Student: The target is the FZ domain of human Frizzled-5, a Wnt receptor: SKAPVCQEITVPMCRGIGYNLTHMPNQFNHDTQDEAGLEVHQFWPLVEIQCSPDLRFFLCSMYTPICLPDYHKPLPPCRSVCERAKAGCSPLMRQYGFAWPERMSCDRLPVLGRDAEVLCMDY

The starting antibody Fv is: VH: EVQLVQSGAEVKKPGASVKVSCKASGYTFAYHYDHWVRQAPGQGLEWIGGINPGQGYTFYRRKFQGRVTMTADTSTSTVYMELSSLRSEDTAVYYCARQEFWGQFFLYWGQGTLVTVSS VL: DVQVTQSPSSLSASVGDRVTITCRSSESRLWWFGSNDLSWYLHKPGKAPQLLIYEASKRASGVPDRFSGSGSGTDFTLTISSLQPEDFATYYCQQAKYLISTFGQGTKVEIK

Here is the predicted structure of the unmutated complex.
Amino acid sequence: SKAPVCQEITVPMCRGIGYNLTHMPNQFNHDTQDEAGLEVHQFWPLVEIQCSPDLRFFLCSMYTPICLPDYHKPLPPCRSVCERAKAGCSPLMRQYGFAWPERMSCDRLPVLGRDAEVLCMDY
Amino acid sequence: EVQLVQSGAEVKKPGASVKVSCKASGYTFAYHYDHWVRQAPGQGLEWIGGINPGQGYTFYRRKFQGRVTMTADTSTSTVYMELSSLRSEDTAVYYCARQEFWGQFFLYWGQGTLVTVSS
Amino acid sequence: DVQVTQSPSSLSASVGDRVTITCRSSESRLWWFGSNDLSWYLHKPGKAPQLLIYEASKRASGVPDRFSGSGSGTDFTLTISSLQPEDFATYYCQQAKYLISTFGQGTKVEIK
Repeated sequence: SKAPVCQEITVPMCRGIGYNLTHMPNQFNHDTQDEAGLEVHQFWPLVEIQCSPDLRFFLCSMYTPICLPDYHKPLPPCRSVCERAKAGCSPLMRQYGFAWPERMSCDRLPVLGRDAEVLCMDY
Repeated sequence: EVQLVQSGAEVKKPGASVKVSCKASGYTFAYHYDHWVRQAPGQGLEWIGGINPGQGYTFYRRKFQGRVTMTADTSTSTVYMELSSLRSEDTAVYYCARQEFWGQFFLYWGQGTLVTVSS
Repeated sequence: DVQVTQSPSSLSASVGDRVTITCRSSESRLWWFGSNDLSWYLHKPGKAPQLLIYEASKRASGVPDRFSGSGSGTDFTLTISSLQPEDFATYYCQQAKYLISTFGQGTKVEIK
């Protein structure tokens, strides 16, 4: 009964993204999925514009990180996912006066295959 | 330019429900949030809640949770706010207002809809 | 929840006067892009509210330059440099925490 730190995703934007389980707190120190949802849903109109096919997955992998019951290490998105989302969406964001957020810097994410002990999600 | 046009004034009895519409022209529904704000006589502006019409995602001030329902019809570019179990203190002018995805402010407002709740 | 407090609740002024209204928010950095996200509105009876200032200091299109906004963090000010007859109205500040908006209680500017 102490094993399951995983919970079903209840953040509406993040349902149906390829995994169903997440954990809190996330890296942004949201204690509940409701708190994470309030922040991430501000991006929903940007997701709807479809500036990048990777944006929704990227955002959800950060705010509702995948939780695997049998794997207890972090499983973040790969840098490549972040870079594709940024490349697609950053020009539009700059048109409206916004920079790509520092807390979502791609440089902090692992590169697929660089370290055999560090896993990340890419598709 | 976006223009928001609301439905006409309503007179209701306590305990009834009212549904106010807000029809947009100009921009597609998918790229914004539509909010509802009211002003009771002698009172200030009070935010009620909002909706992302493209996804149907709603968020309400706690005070209104359970009494308000917001919906959207994207085929007609119209959002609706329904307030149930009306009381006399719900008498107010109700405004719809548009938040574009690039800001935290309301540039476009409807003309307002007077809802009067009286016995 | 964000709390937003305006001061004063009302004031009396004459045409040509300089008017200053303040707004204090209980939180800073409400928009995750890090911009100032406080807005000011003018509201007259029988009319829809009108956006005057957004992002603390930017005038909305068509708003006369006698209206200015300043401030950052939690303390914000709307200034009308020379009050005109059409400026007698109620003014509101507004701030959002993510998607949840809060208006100040309003400041009624009345003719003296």

Where do they meet?

Tutor: Mainly along the target's helical stretch from L38 to I49, and on a hydrophobic patch around Y96, F98 and P101. Numbering is sequential along each chain; antibody residues carry VH or VL, and unlabelled residues are the target's. All structures and binding changes here are computed, and only experiments could confirm them.

Student: What happens with VH Y57→I, VH W102→I and VL Y98→L together?

Tutor: Computed binding goes down, so the start remains the baseline. Originally, VH Y57 in CDR-H2 hydrogen-bonds to H41, VH W102 in CDR-H3 lies against Y96 and F98, and VL Y98 in CDR-L3 hydrogen-bonds to E39. The variant cannot be placed reliably, and no single substitution can be blamed.

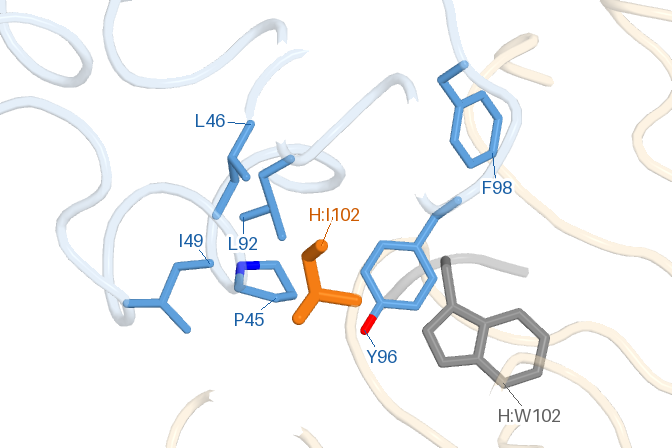
VH W102→I is shown near Y96 and F98, with the old side chain gray, the new orange and target residues blue. Each close-up shows one of several predicted models, with close polar atoms joined by dashes; some don't hold up in repeat predictions, and the text doesn't count them.

Student: And VH Y33→S in CDR-H1?

Tutor: That lowers computed binding. The tyrosine rests on P45 and hydrogen-bonds to the H41 backbone. Serine is probably too short for either, though its position is uncertain.

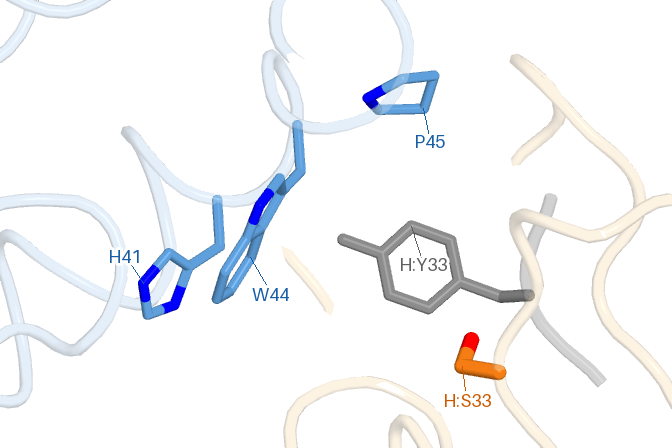
VH Y33→S is shown with H41, W44 and P45.

Student: What about VH Q55→E in CDR-H2?

Tutor: Computed binding goes up, making this the baseline. Both side chains touch W44, but the hydrogen bond moves from E48 to H41, while VH Y57 loses its own to H41. That exchange does not clearly explain the gain.

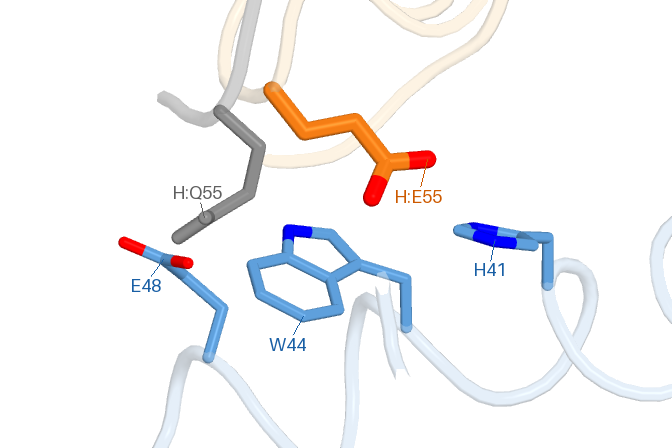
VH Q55→E appears beside H41, W44 and E48.

Student: Does VL I100→V in CDR-L3 matter?

Tutor: Computed binding holds steady, and isoleucine stays. Valine is one carbon smaller but still reaches L38.

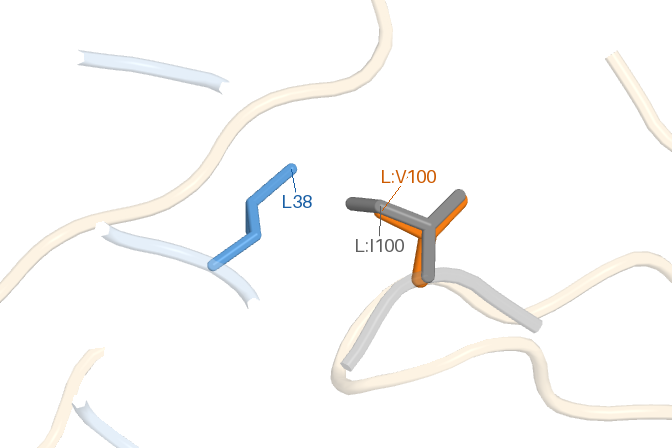
VL I100→V is drawn with L38.

Student: How about VH Y31→H, VL W31→T and VL L99→V?

Tutor: Computed binding falls sharply. In the baseline, VH Y31 in CDR-H1 covers P45, E48 and I49, VL W31 in CDR-L1 touches Q42 and F98, and VL L99 in CDR-L3 meets Q42. Shrinking all three may remove too much packing, but there is no dependable structure to check.

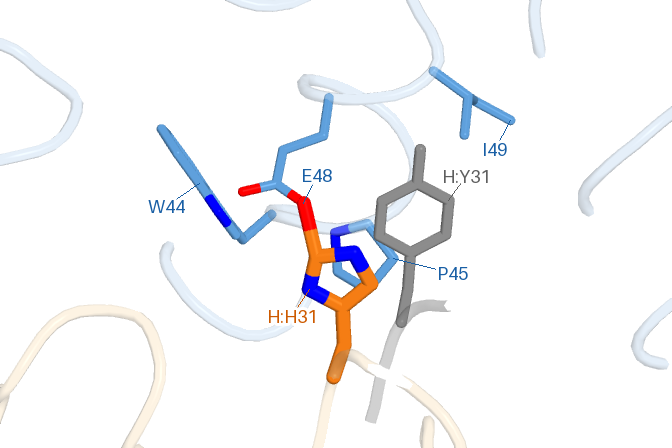
VH Y31→H is shown near P45, E48 and I49.

Student: What does VL F33→V do in CDR-L1?

Tutor: Computed binding probably goes down, so phenylalanine stays. Valine keeps the contacts with F98 and P101 but loses M93, suggesting that reach into this patch matters.

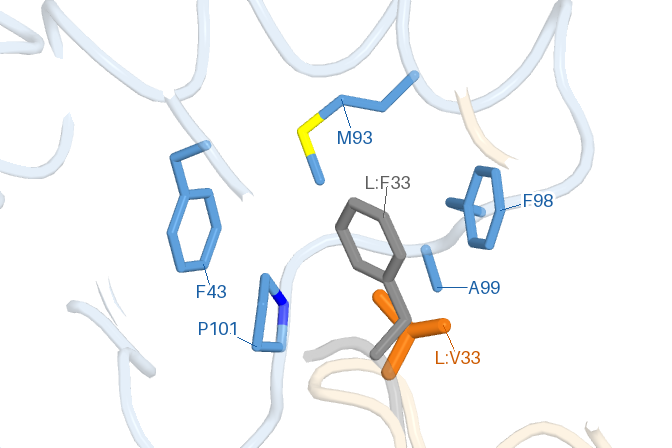
VL F33→V appears with M93, F98 and P101.

Student: And next door, VL W32→I?

Tutor: Computed binding goes up slightly, and the substitution is kept. Isoleucine retains Q42 and F43 and adds E39, while VL W31 gains a hydrogen bond to Q42. A smaller hydrophobic group may settle more easily against the helix.

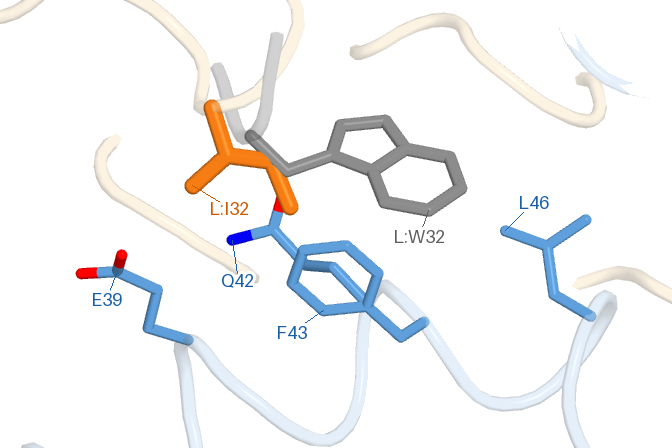
VL W32→I is drawn beside E39, Q42 and F43.

Student: What about VH W102→L?

Tutor: Computed binding rises, giving a new baseline. Leucine keeps L46 and F98 and trades Y96 for M93, while neighbouring VH F101 picks up Y96. This nonpolar patch seems to reward fit more than sheer size.

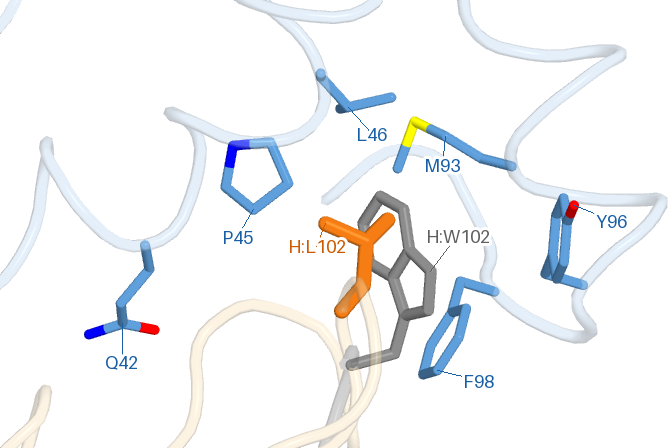
VH W102→L is shown among L46, M93, Y96 and F98.

Student: What if VL Y98→G removes a side chain altogether?

Tutor: Computed binding is about the same, and the baseline stands. Packing on L38 and E39 gives way to a glancing contact with Q42, so the ring apparently adds little overall.

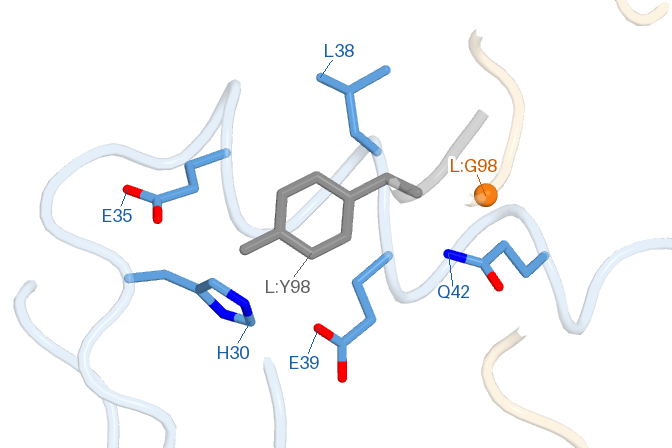
VL Y98→G appears near L38, E39 and Q42.

Student: And VH F101→I in CDR-H3?

Tutor: It leaves computed binding level and is not adopted. Both residues contact P45, L46 and Y96, which suggests that hydrophobic bulk suffices without a ring.

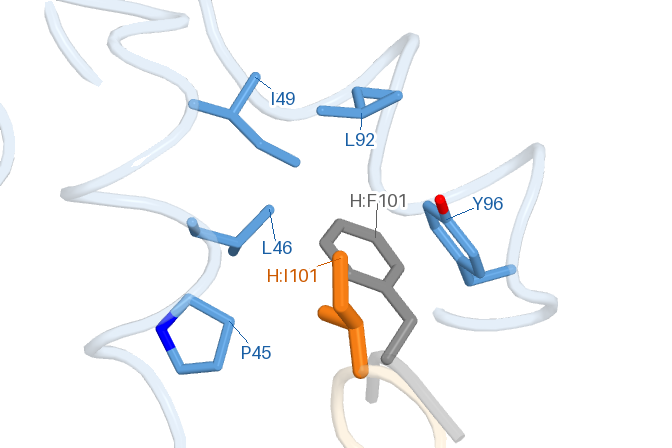
VH F101→I is drawn with P45, L46 and Y96.

Student: How does the design with VH Y57→G fare?

Tutor: Its computed binding goes down. Tyrosine lies against P12 and H41, whereas glycine only grazes W44. Lost packing is a likely cause, and glycine may also loosen the loop.

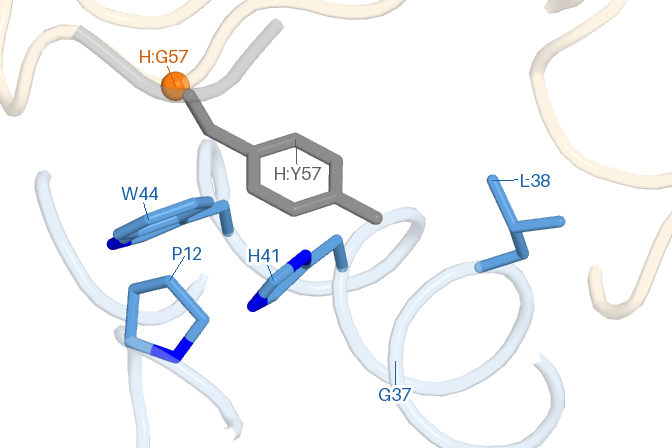
VH Y57→G is shown beside P12, H41 and W44.

Student: What about VL F33→H?

Tutor: Computed binding drops. In this baseline, phenylalanine touches Q42, F43, L46, M93, F98 and P101; histidine keeps only F98. Taken with valine, this suggests the position needs both size and nonpolar character.

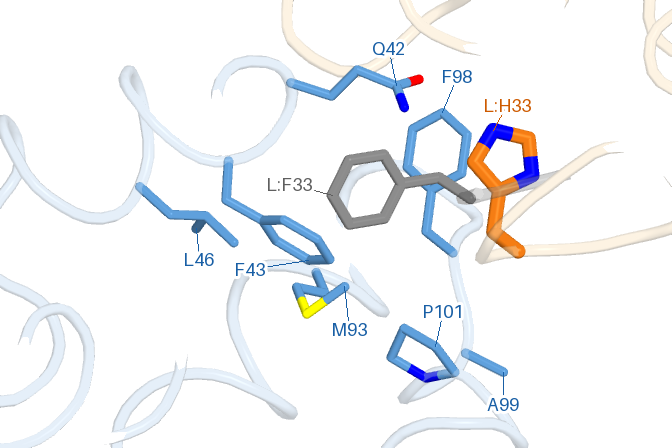
VL F33→H appears among F43, L46, M93, F98 and P101.

Student: Suppose VH A30→T, VH E55→Q and VL Y98→D come together?

Tutor: Computed binding goes up, and all three enter the baseline. In CDR-H1, VH T30 hydrogen-bonds to E48, where alanine has no lasting contact. VH Q55, the starting residue again, stays on W44. VL D98 keeps L38 and gains a hydrogen bond to Q42, although its charge sits near the similarly negative E39. Their contributions cannot be separated.

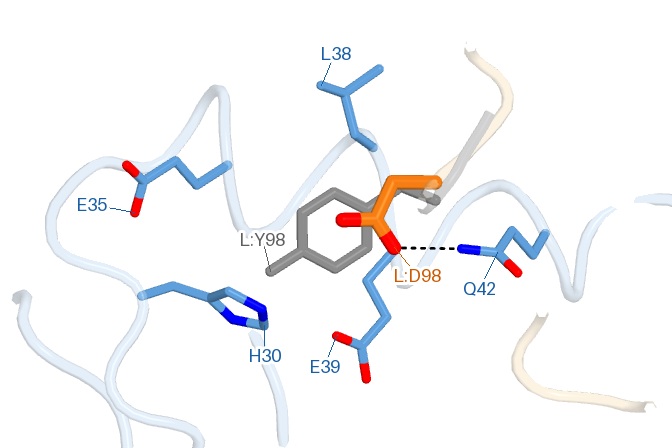
VL Y98→D is drawn near L38, E39 and Q42.

Student: What does VL S35→K do in CDR-L1?

Tutor: Computed binding hardly moves, so serine stays. Serine makes no stable contact, while lysine reaches F98 and hydrogen-bonds to the G97 backbone. Restraining a flexible side chain may cancel that benefit.

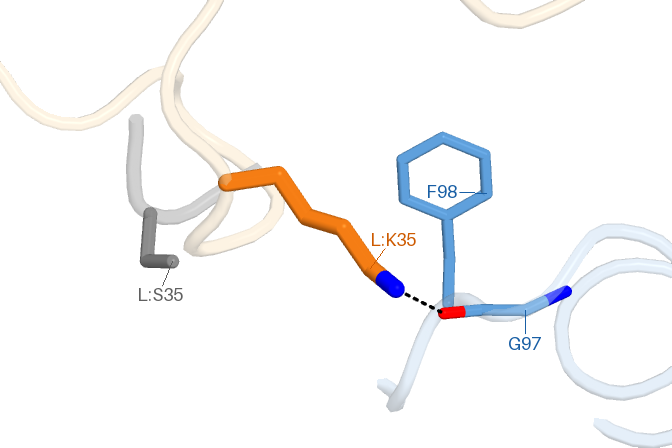
VL S35→K is shown with G97 and F98.

Student: And VH N52→F in CDR-H2?

Tutor: This raises computed binding and is carried forward. Asparagine touches only W44; phenylalanine spreads across W44, P45 and E48. The hydrogen bond to E48 also passes from VH T30 to VH Q55. Broader cover of the helix plausibly explains the gain.

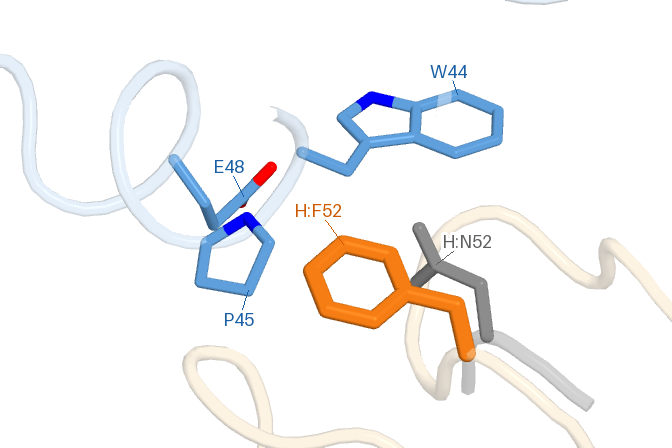
VH N52→F appears beside W44, P45 and E48.

Student: How does VL S35→K behave on this baseline?

Tutor: Again computed binding is essentially unchanged, and lysine is left out. It merely brushes G97, adding little to a serine that makes no firm contact.

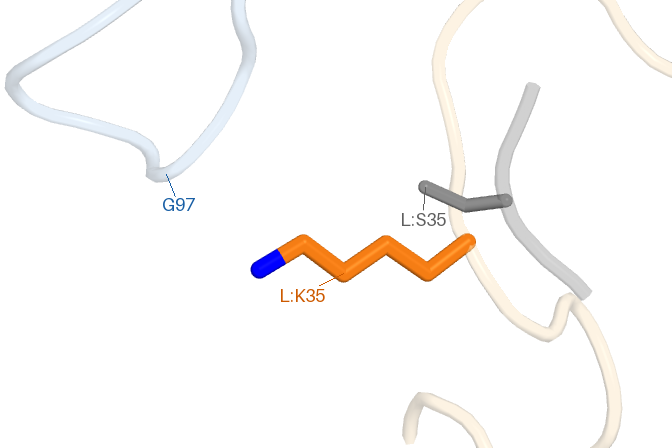
VL S35→K is drawn near G97.

Student: What about VH Y31→I, VL I32→Q and VL D98→S?

Tutor: Computed binding stays about level, so the baseline holds. VH I31 keeps E48 but loses I49. VL Q32 remains on F43 and adds hydrogen bonds to E39 and Y63, while VL S98 keeps L38 without placing a negative charge by E39. Gains and losses may offset each other.

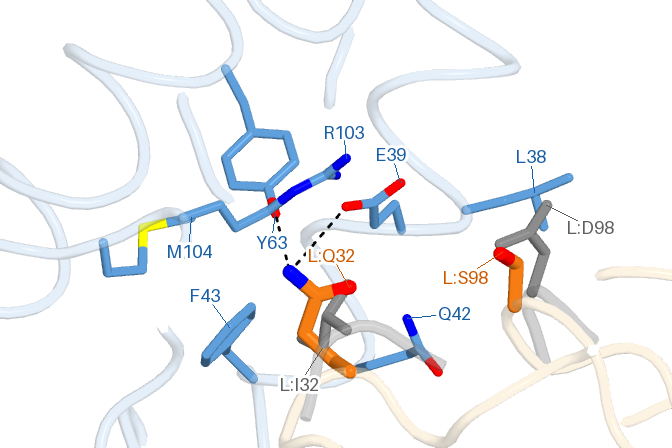
VL I32→Q and VL D98→S are shown with L38, E39, F43 and Y63.

Student: And VH D34→M, VL W31→N and VL I100→L?

Tutor: Computed binding goes up, and this design becomes the baseline. VL L100 reaches L38, which isoleucine no longer does, while VL N31 gives up tryptophan's contact with F98. Neither VH D34 nor VH M34, in CDR-H1, consistently touches the target. Elsewhere, hydrogen bonds form from VH Y57 to H41 and VH Q104 to Q42. The effect may be partly indirect, and no one substitution can take the credit.

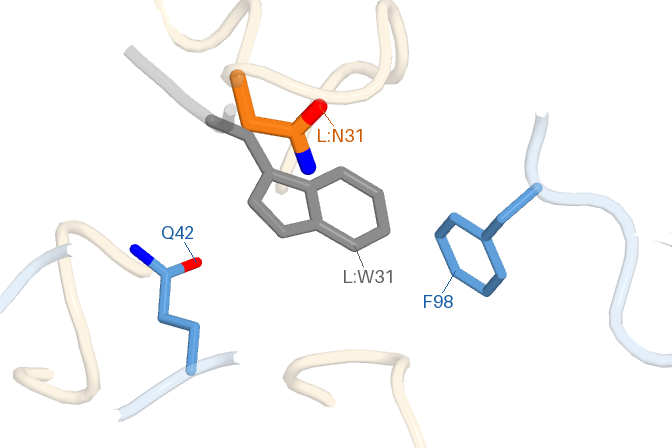
VL W31→N appears with Q42 and F98.

Student: Which design is best overall?

Tutor: That one, with computed binding far above the start. It carries VH A30→T, VH D34→M, VH N52→F, VH W102→L, VL W31→N, VL W32→I, VL Y98→D and VL I100→L, and its interface is confidently predicted.

Its sequence is: VH: EVQLVQSGAEVKKPGASVKVSCKASGYTFTYHYMHWVRQAPGQGLEWIGGIFPGQGYTFYRRKFQGRVTMTADTSTSTVYMELSSLRSEDTAVYYCARQEFLGQFFLYWGQGTLVTVSS VL: DVQVTQSPSSLSASVGDRVTITCRSSESRLNIFGSNDLSWYLHKPGKAPQLLIYEASKRASGVPDRFSGSGSGTDFTLTISSLQPEDFATYYCQQAKDLLSTFGQGTKVEIK

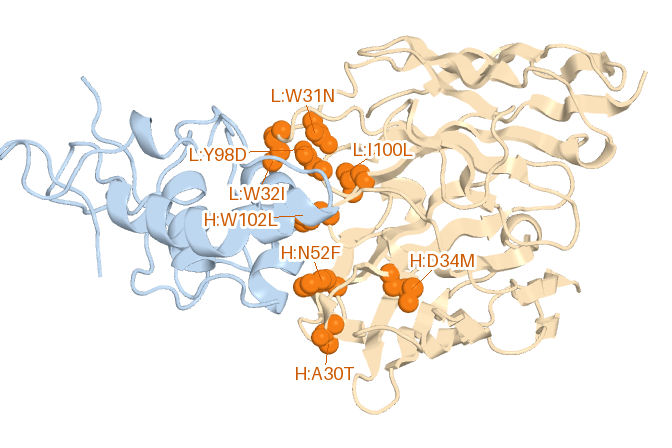
The final complex shows the target in pale blue and the binder in pale orange, with side chains that differ from the start as orange spheres.

Student: So what does this target want from a binder?

Tutor: The predictions favor aromatic rings along the helix from H41 to E48: VH Y33, VH F52 and VH Y57, with both tyrosines hydrogen-bonding to H41. For the nonpolar surface around L46, M93, Y96 and F98, they favor phenylalanine at VL 33, leucine over tryptophan at VH 102, and either phenylalanine or isoleucine at VH 101. Isoleucine has a slight edge over tryptophan at VL 32. In the best model, VH Q55 and VH Q104 add hydrogen bonds to E48 and Q42, while VL 35 and VL 98 appear tolerant of change.

The predictions argue against tiny residues at VH 33 or VH 57, against histidine and probably valine at VL 33, and against shrinking VH Y31, VL W31 and VL L99 together.